Engineer: A helical glutamine, touched by all three CDRs of my nanobody, marks this site on acyloxyacyl hydrolase from Alphaproteobacteria.

Target: MSRTLLMALVCAATVGASAARAGEVFLGAYAHDVDDGISYGKFEDGAQIVGGVRTTALDELKFLGRPRVHLLAGVNTAGGTNYAAAGLAWRFNLSERVYVQPGIGLAIHDGRVNLPSPDAPGLTPEERLKRLRDFQTKLDLGSRVLFEPELSVGWKATRRLSVELSWIHLSHAKLAGDYNPGVGDVGVRLLYRYGLDR

Starting nanobody: QWQLVESGGGLVQAGGSLRLSCTASGFTISDYLMGWYRQTAGNEREWVAFISTAGRTKYADSVKGRFTISRDNAKNTVYLQMNSLKPEDTAVYYCAAFDLDRLKASWGQGTPVTVSS

Structure prediction before any mutation:
Amino acid sequence: MSRTLLMALVCAATVGASAARAGEVFLGAYAHDVDDGISYGKFEDGAQIVGGVRTTALDELKFLGRPRVHLLAGVNTAGGTNYAAAGLAWRFNLSERVYVQPGIGLAIHDGRVNLPSPDAPGLTPEERLKRLRDFQTKLDLGSRVLFEPELSVGWKATRRLSVELSWIHLSHAKLAGDYNPGVGDVGVRLLYRYGLDR
Amino acid sequence: QWQLVESGGGLVQAGGSLRLSCTASGFTISDYLMGWYRQTAGNEREWVAFISTAGRTKYADSVKGRFTISRDNAKNTVYLQMNSLKPEDTAVYYCAAFDLDRLKASWGQGTPVTVSS
Repeated sequence: MSRTLLMALVCAATVGASAARAGEVFLGAYAHDVDDGISYGKFEDGAQIVGGVRTTALDELKFLGRPRVHLLAGVNTAGGTNYAAAGLAWRFNLSERVYVQPGIGLAIHDGRVNLPSPDAPGLTPEERLKRLRDFQTKLDLGSRVLFEPELSVGWKATRRLSVELSWIHLSHAKLAGDYNPGVGDVGVRLLYRYGLDR
Repeated sequence: QWQLVESGGGLVQAGGSLRLSCTASGFTISDYLMGWYRQTAGNEREWVAFISTAGRTKYADSVKGRFTISRDNAKNTVYLQMNSLKPEDTAVYYCAAFDLDRLKASWGQGTPVTVSS
């Protein structure tokens, strides 16, 4: 069992065992490595299963706009990149049932970083061709630690349940070099709010 | 069998533009990563740009922002649009096709580009 899969299972298990604090748990399925306008997409196959937890809006962070803190993990169904992230999200209600929720965080992942350059000096022709093949077929995220911007739109189906359309993007924003393809995941998640009336 | 023919080279003043073309015969480029290299006298070939089958591009730092590689699979042709040319860009430019399953590269004969100051 990969470390990221174990982290996702631990994250899901701790929601049910949490103390009496109010919060949210979510689980979703995402199209993985899509062309979301800021990443190329289509290096990796499969779906991303994403689960996580989110606090209530934190009055202690009123100077930041009362964000919620989230933890999430994503697991790829076809053996691609898995990740875990932590960050802040801001929920803006558009109506009593609809909200928009931008967020930003930091992620770690088990994907590739620093694929060797196909144009390094001293390469044999065969070595260069192998590196070109890797460039064409493998996602290189460029850094083990990535920024995790996200955006979701939610619909409150009940007092405790929401359906969210979610976009998650991971990249290093060119801080680890000019090559920054990133990865974008777009999907739908179900969200359950707990601790409201207890 | 596999042939690549470059065209569009010539003499141009610094600051000018050229568009190189590379037309393939004997195979279809749609299945292959394509690239441009250049070579000055006394030096090894230098990578300039490549474009994957999916259209992903990558450029050498020395040409980034000035050169654009593109492909037209229907015409079996790869292009290199070279803008804001500098005398340092003077070289013979080579088109390459990469059969990455067989780890084999095919090269054109080259087209000379001279950028005068």

Analyst: The structures and binding outcomes here are all computed, with nothing measured. Numbering runs sequentially along each chain, not by an antibody scheme.

Engineer: The binder's K58 touches target F135, and its F98 touches target L129 and L132. Suppose K58W/F98L were present. Would it be a poorer binder?

Analyst: No, a far better one is predicted, and it becomes the parent. The pose shifts, with W58 spanning target P118, D119, L132 and F135, while L98 keeps only target L129. The broad ring plausibly covers this largely nonpolar patch better, though neither mutation is tested alone.

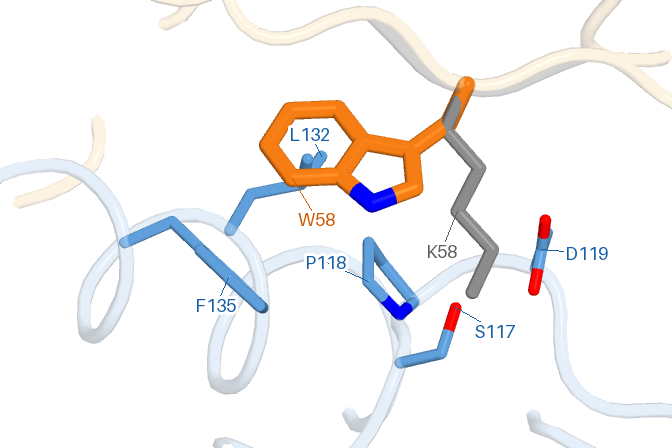
K58W near target S117, P118, D119, L132 and F135, with the old binder laid onto the new pose (old side chain gray, new orange, target blue). Throughout, dashed lines are the polar contacts of just the one model drawn; the text follows the consensus of the predictions, so the two can differ.

Engineer: L98 meets target L129, and L100 meets target L129, L132, R133 and Q136. D101 grazes target R133. Can I order L98V/L100Y/D101N without worrying about losing binding?

Analyst: No, predicted binding drops. V98 keeps its contact and N101 has no steady partner. Y100 reaches target T137 but loses both leucines and a backbone hydrogen bond to R133, which may explain the decline.

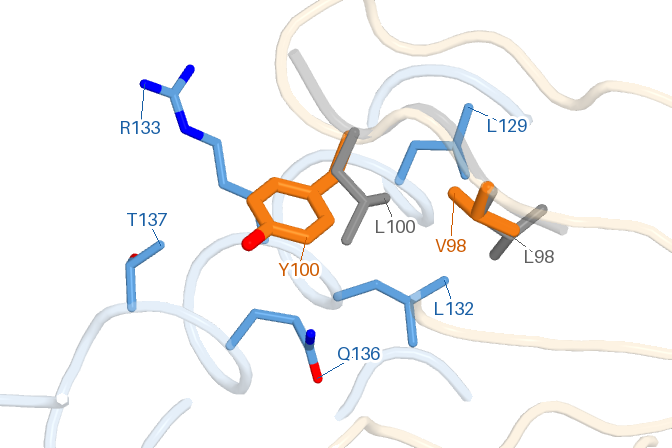
L100Y/L98V beside target L129, L132, R133, Q136 and T137.

Engineer: S30 has no steady contact, F50 rests on target R128 and L132, and T53 hydrogen-bonds to target Q136. How does S30G/F50W/T53N look?

Analyst: Promising: modelled binding improves, making this the parent. G30's backbone and N53 both hydrogen-bond to target Y40, and N53 also bonds to the target's Q136 backbone. W50 adds target P118 and D119. Gripping loop and helix together probably helps.

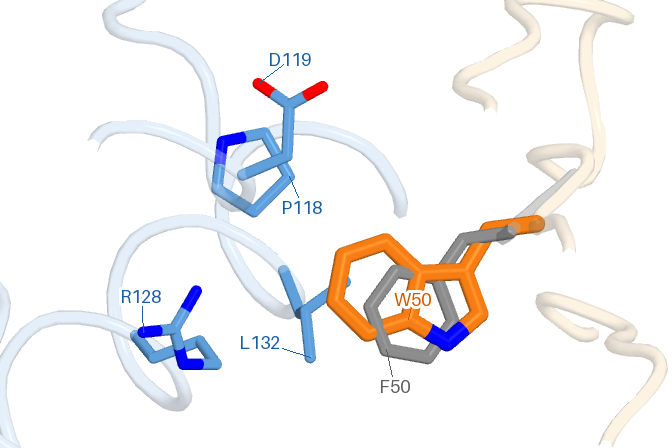
F50W among target P118, D119, R128 and L132.

Engineer: S52 grazes target F135 and Y179, G55 grazes that same tyrosine, and L100 lies against target L132, R133 and Q136. Describe how S52W/G55V/L100W binds compared with the parent.

Analyst: Far more weakly, by prediction. Both tryptophans touch target Q136, and V55 meets target D178 and Y179. However, the binder's L33 and N53 lose hydrogen bonds to that glutamine, suggesting the bulk disturbs the fit.

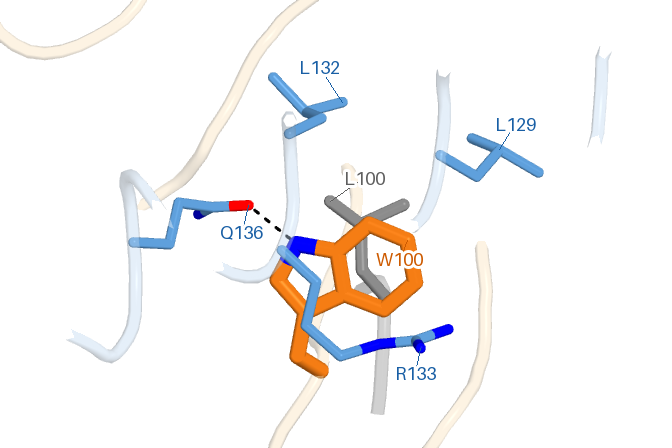
L100W against target L129, L132, R133 and Q136.

Engineer: D31 hydrogen-bonds to target Y40, and L103 touches target L129. I need a binder at least as good as the parent. Does D31E/L103Y clear that bar?

Analyst: Yes, it is predicted to surpass it, and both mutations carry forward. Both contacts persist, and E31 adds a salt bridge to target K42 and a backbone hydrogen bond to target Q136. These links may help, but Y103 could also contribute.

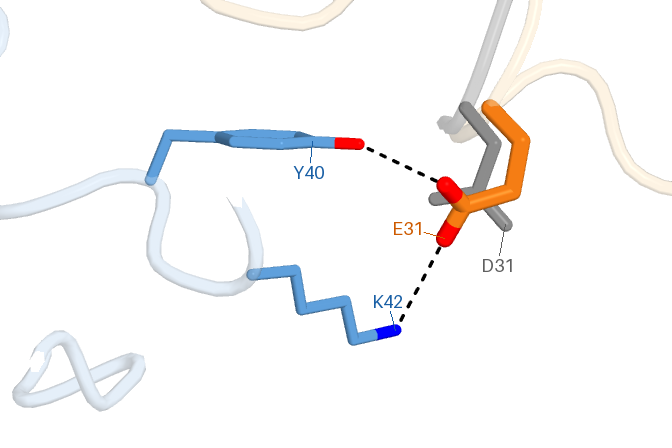
D31E beside target Y40 and K42.

Engineer: W50 contacts target P118, R128 and L132, while R56 lies on target F135 and Y179. If W50Y/R56I were made, would binding suffer?

Analyst: Yes, predicted binding suffers badly. No reliable pose emerges, so contacts cannot explain why.

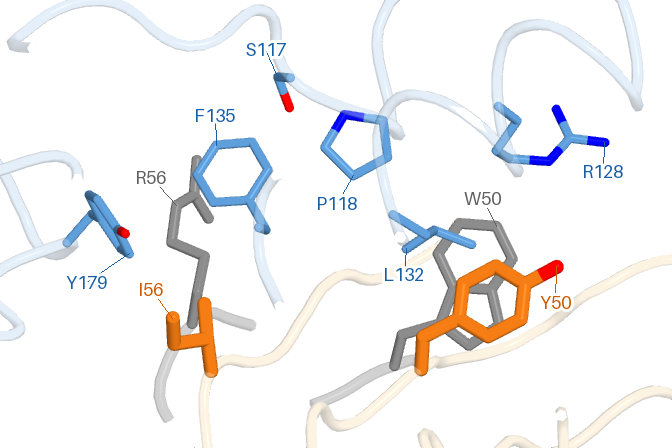
W50Y/R56I with target S117, P118, R128, L132, F135 and Y179.

Engineer: S52 skims target F135 and Q136. W58 covers target P118, D119 and F135 and hydrogen-bonds to target S117. Suppose S52H/W58V were present. Would this be a poorer binder?

Analyst: Yes, a far poorer one is expected. Its placement is uncertain, so lost aromatic coverage and crowding by histidine are only guesses.

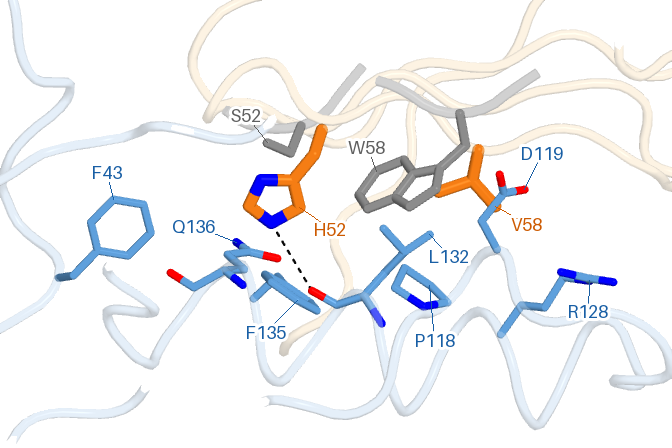
W58V/S52H with target residues including P118, D119, F135 and Q136.

Engineer: A54 nestles against target Y40, F43 and Y179, near the lightly engaged S52 of the binder. Can I safely order S52D/A54F?

Analyst: No, expect binding to drop sharply. D52 hydrogen-bonds to target Q136, but F54 loses target Y179. The binder also loses E31's salt bridge and the backbone hydrogen bonds of G30 and E31, perhaps because the ring displaces CDR1.

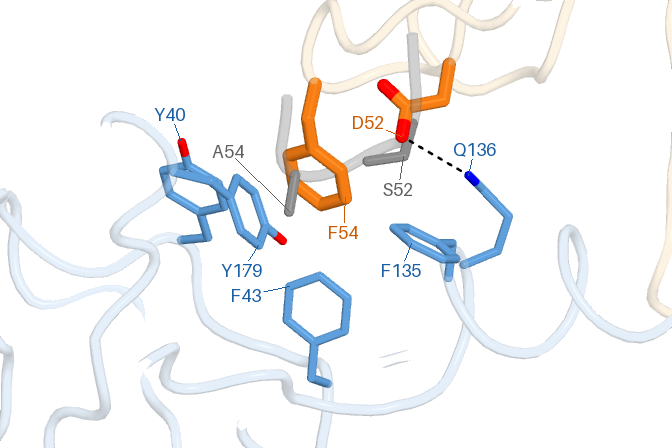
A54F/S52D near target Y40, F43, F135, Q136 and Y179.

Engineer: E31 and N53 each hydrogen-bond to target Y40 and Q136, E31 pairs with target K42, and Y32 brushes target Q136. How does E31Q/Y32Q/N53V look?

Analyst: Poor; computed binding deteriorates. Both new glutamines only skim the target, and V53 touches target Y40, F43 and Q136 without hydrogen bonds. Nonpolar contact apparently fails to replace the polar network.

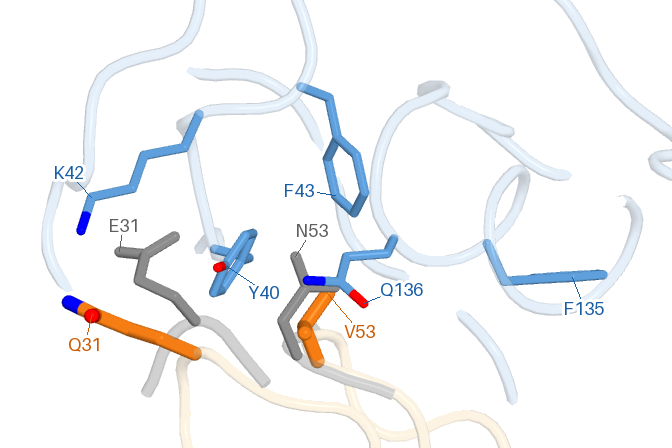
N53V/E31Q with target Y40, K42, F43, F135 and Q136.

Engineer: L33 rests on target L132 and Q136, and N53 bridges target Y40 and Q136. How does L33Y/N53L compare with the parent?

Analyst: It is predicted to bind far more weakly. Y33 hydrogen-bonds to the target backbone at F135 and Q136, but L53 merely touches target Y40, and E31's salt bridge disappears. The broken polar links probably outweigh the new ones.

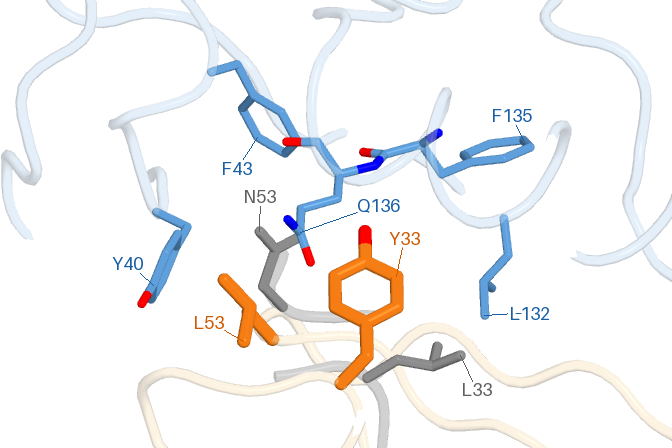
L33Y/N53L near target Y40, F43, L132, F135 and Q136.

Engineer: L33 sits on the target helix, while G55 and Y59 graze target Y179 and D119 respectively. Does L33K/G55F/Y59F at least match the parent?

Analyst: No, the prediction falls far short, with no dependable pose. A charge beside target L132 or bulk at binder position 55 might be costly, but that is conjecture.

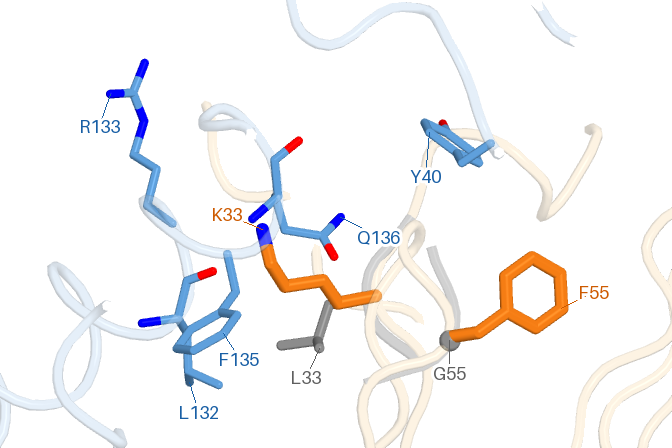
L33K/G55F laid onto the parent's pose, with target Y40, L132, R133, F135 and Q136.

Engineer: E31 links target Y40, K42 and Q136, while W50 and W58 cover the patch around target P118. If E31D/W50I/W58F were made, would binding suffer?

Analyst: No, it is predicted to hold steady, and the parent stays. D31 now makes all the glutamate's contacts, so the extra length seems unnecessary. I50 retains only target L132, while F58 covers target P118, D119, L132 and F135. New hydrogen bonds from binder D99 and L100 to target Q136 may compensate.

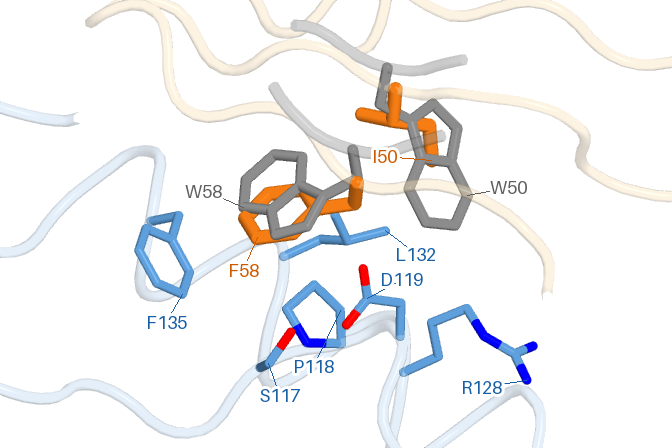
W58F/W50I among target S117, P118, D119, R128, L132 and F135.

Engineer: A54 touches target Y40, F43 and Y179, and Y59 skims target D119. Suppose A54L/Y59K were present. Would binding be poorer?

Analyst: Yes, far poorer as modelled. K59 remains peripheral, L54 loses target Y179, and the binder's G30 and E31 lose their backbone hydrogen bonds. The resemblance to A54F suggests limited room.

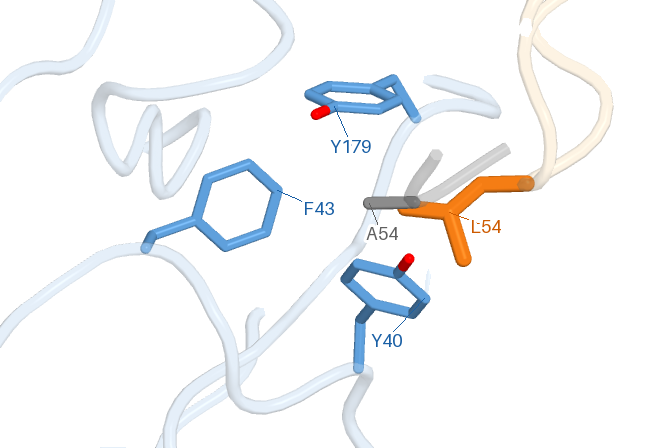
A54L against target Y40, F43 and Y179.

Engineer: Y32 brushes target Q136, A54 sits in that aromatic cluster, and Y103 touches target L129. Can I order Y32N/A54Y/Y103M without losing binding?

Analyst: No, a large drop is predicted. N32 and M103 make little or no contact. Y54 hydrogen-bonds to the target's G41 backbone but leaves target Y179, and CDR1 loses the same links as with A54F. Size again looks a likely problem.

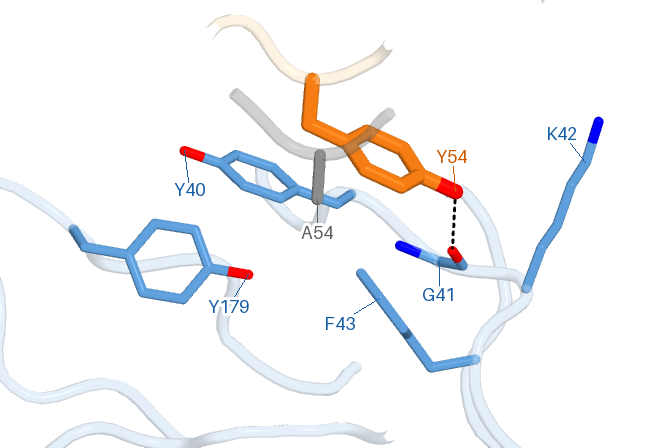
A54Y beside target Y40, G41, K42, F43 and Y179.

Engineer: W58 contacts target S117, P118, D119 and F135, and L100 lies on target L129, L132 and R133. How does W58Y/L100N look?

Analyst: Very poor; predicted binding deteriorates greatly, and no pose is trustworthy. Asparagine may suit the target's leucines badly, but the tyrosine cannot be cleared of blame.

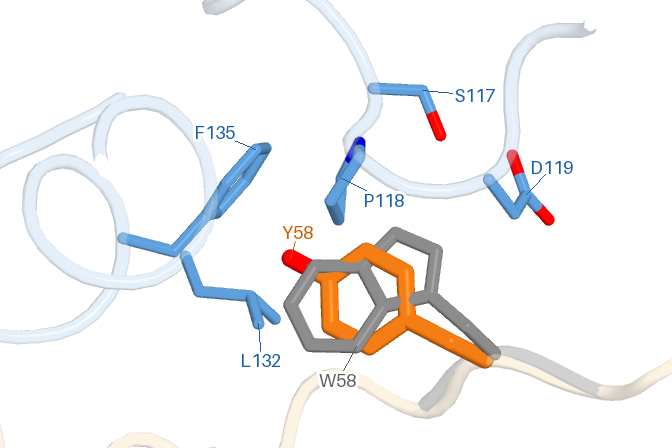
W58Y laid onto the parent's pose, with target S117, P118, D119, L132 and F135.

Engineer: L33 meets target L132 and Q136, and N53 bonds to target Y40 and Q136. Describe L33S/N53T against the parent.

Analyst: Its computed binding is far weaker. S33 hydrogen-bonds to target Q136 but leaves target L132, while T53 only rests against the glutamine. CDR1 loses polar links too, so both packing and bridging probably suffer.

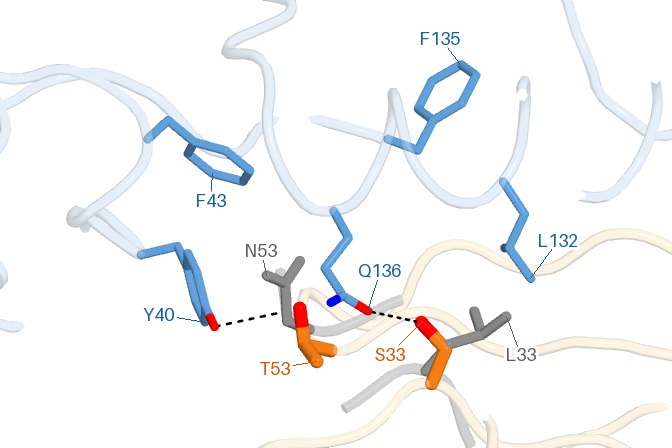
N53T/L33S near target Y40, F43, L132, F135 and Q136.

Engineer: Which design is best overall?

Analyst: S30G/D31E/F50W/T53N/K58W/F98L/L103Y, which has a confident interface and far better predicted binding than the start.

Final nanobody: QWQLVESGGGLVQAGGSLRLSCTASGFTIGEYLMGWYRQTAGNEREWVAWISNAGRTWYADSVKGRFTISRDNAKNTVYLQMNSLKPEDTAVYYCAALDLDRYKASWGQGTPVTVSS

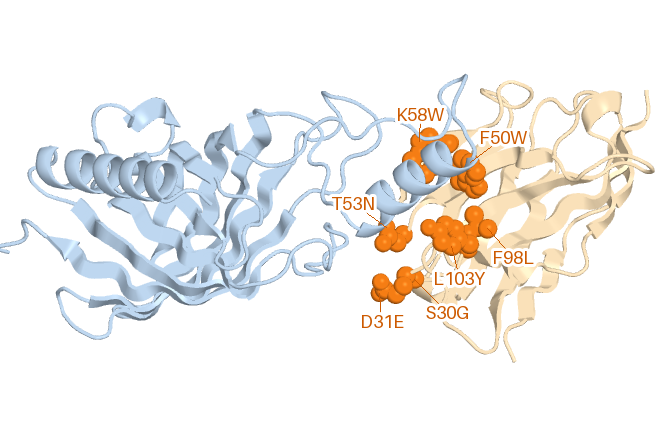
The final complex, with the target pale blue, the binder pale orange and the changed side chains as orange spheres.

Engineer: What does this target want from a binder?

Analyst: The mutations come in groups, so individual preferences are inferences. The predictions favor a polar network around target Y40, K42 and Q136, supplied by binder G30, an acid at 31 and N53. They also favor nonpolar coverage of the target helix and the loop around its P118, using binder L33, L100 and tryptophan at 50 and 58. Isoleucine at 50 with phenylalanine at 58 does about as well alongside D31.

They favor keeping binder S52, G55 and especially A54 small, and avoiding polar replacements for L33 or L100 and nonpolar ones for N53. Extra contacts seem a poor trade when they break the links between the target's Y40 loop and its helix.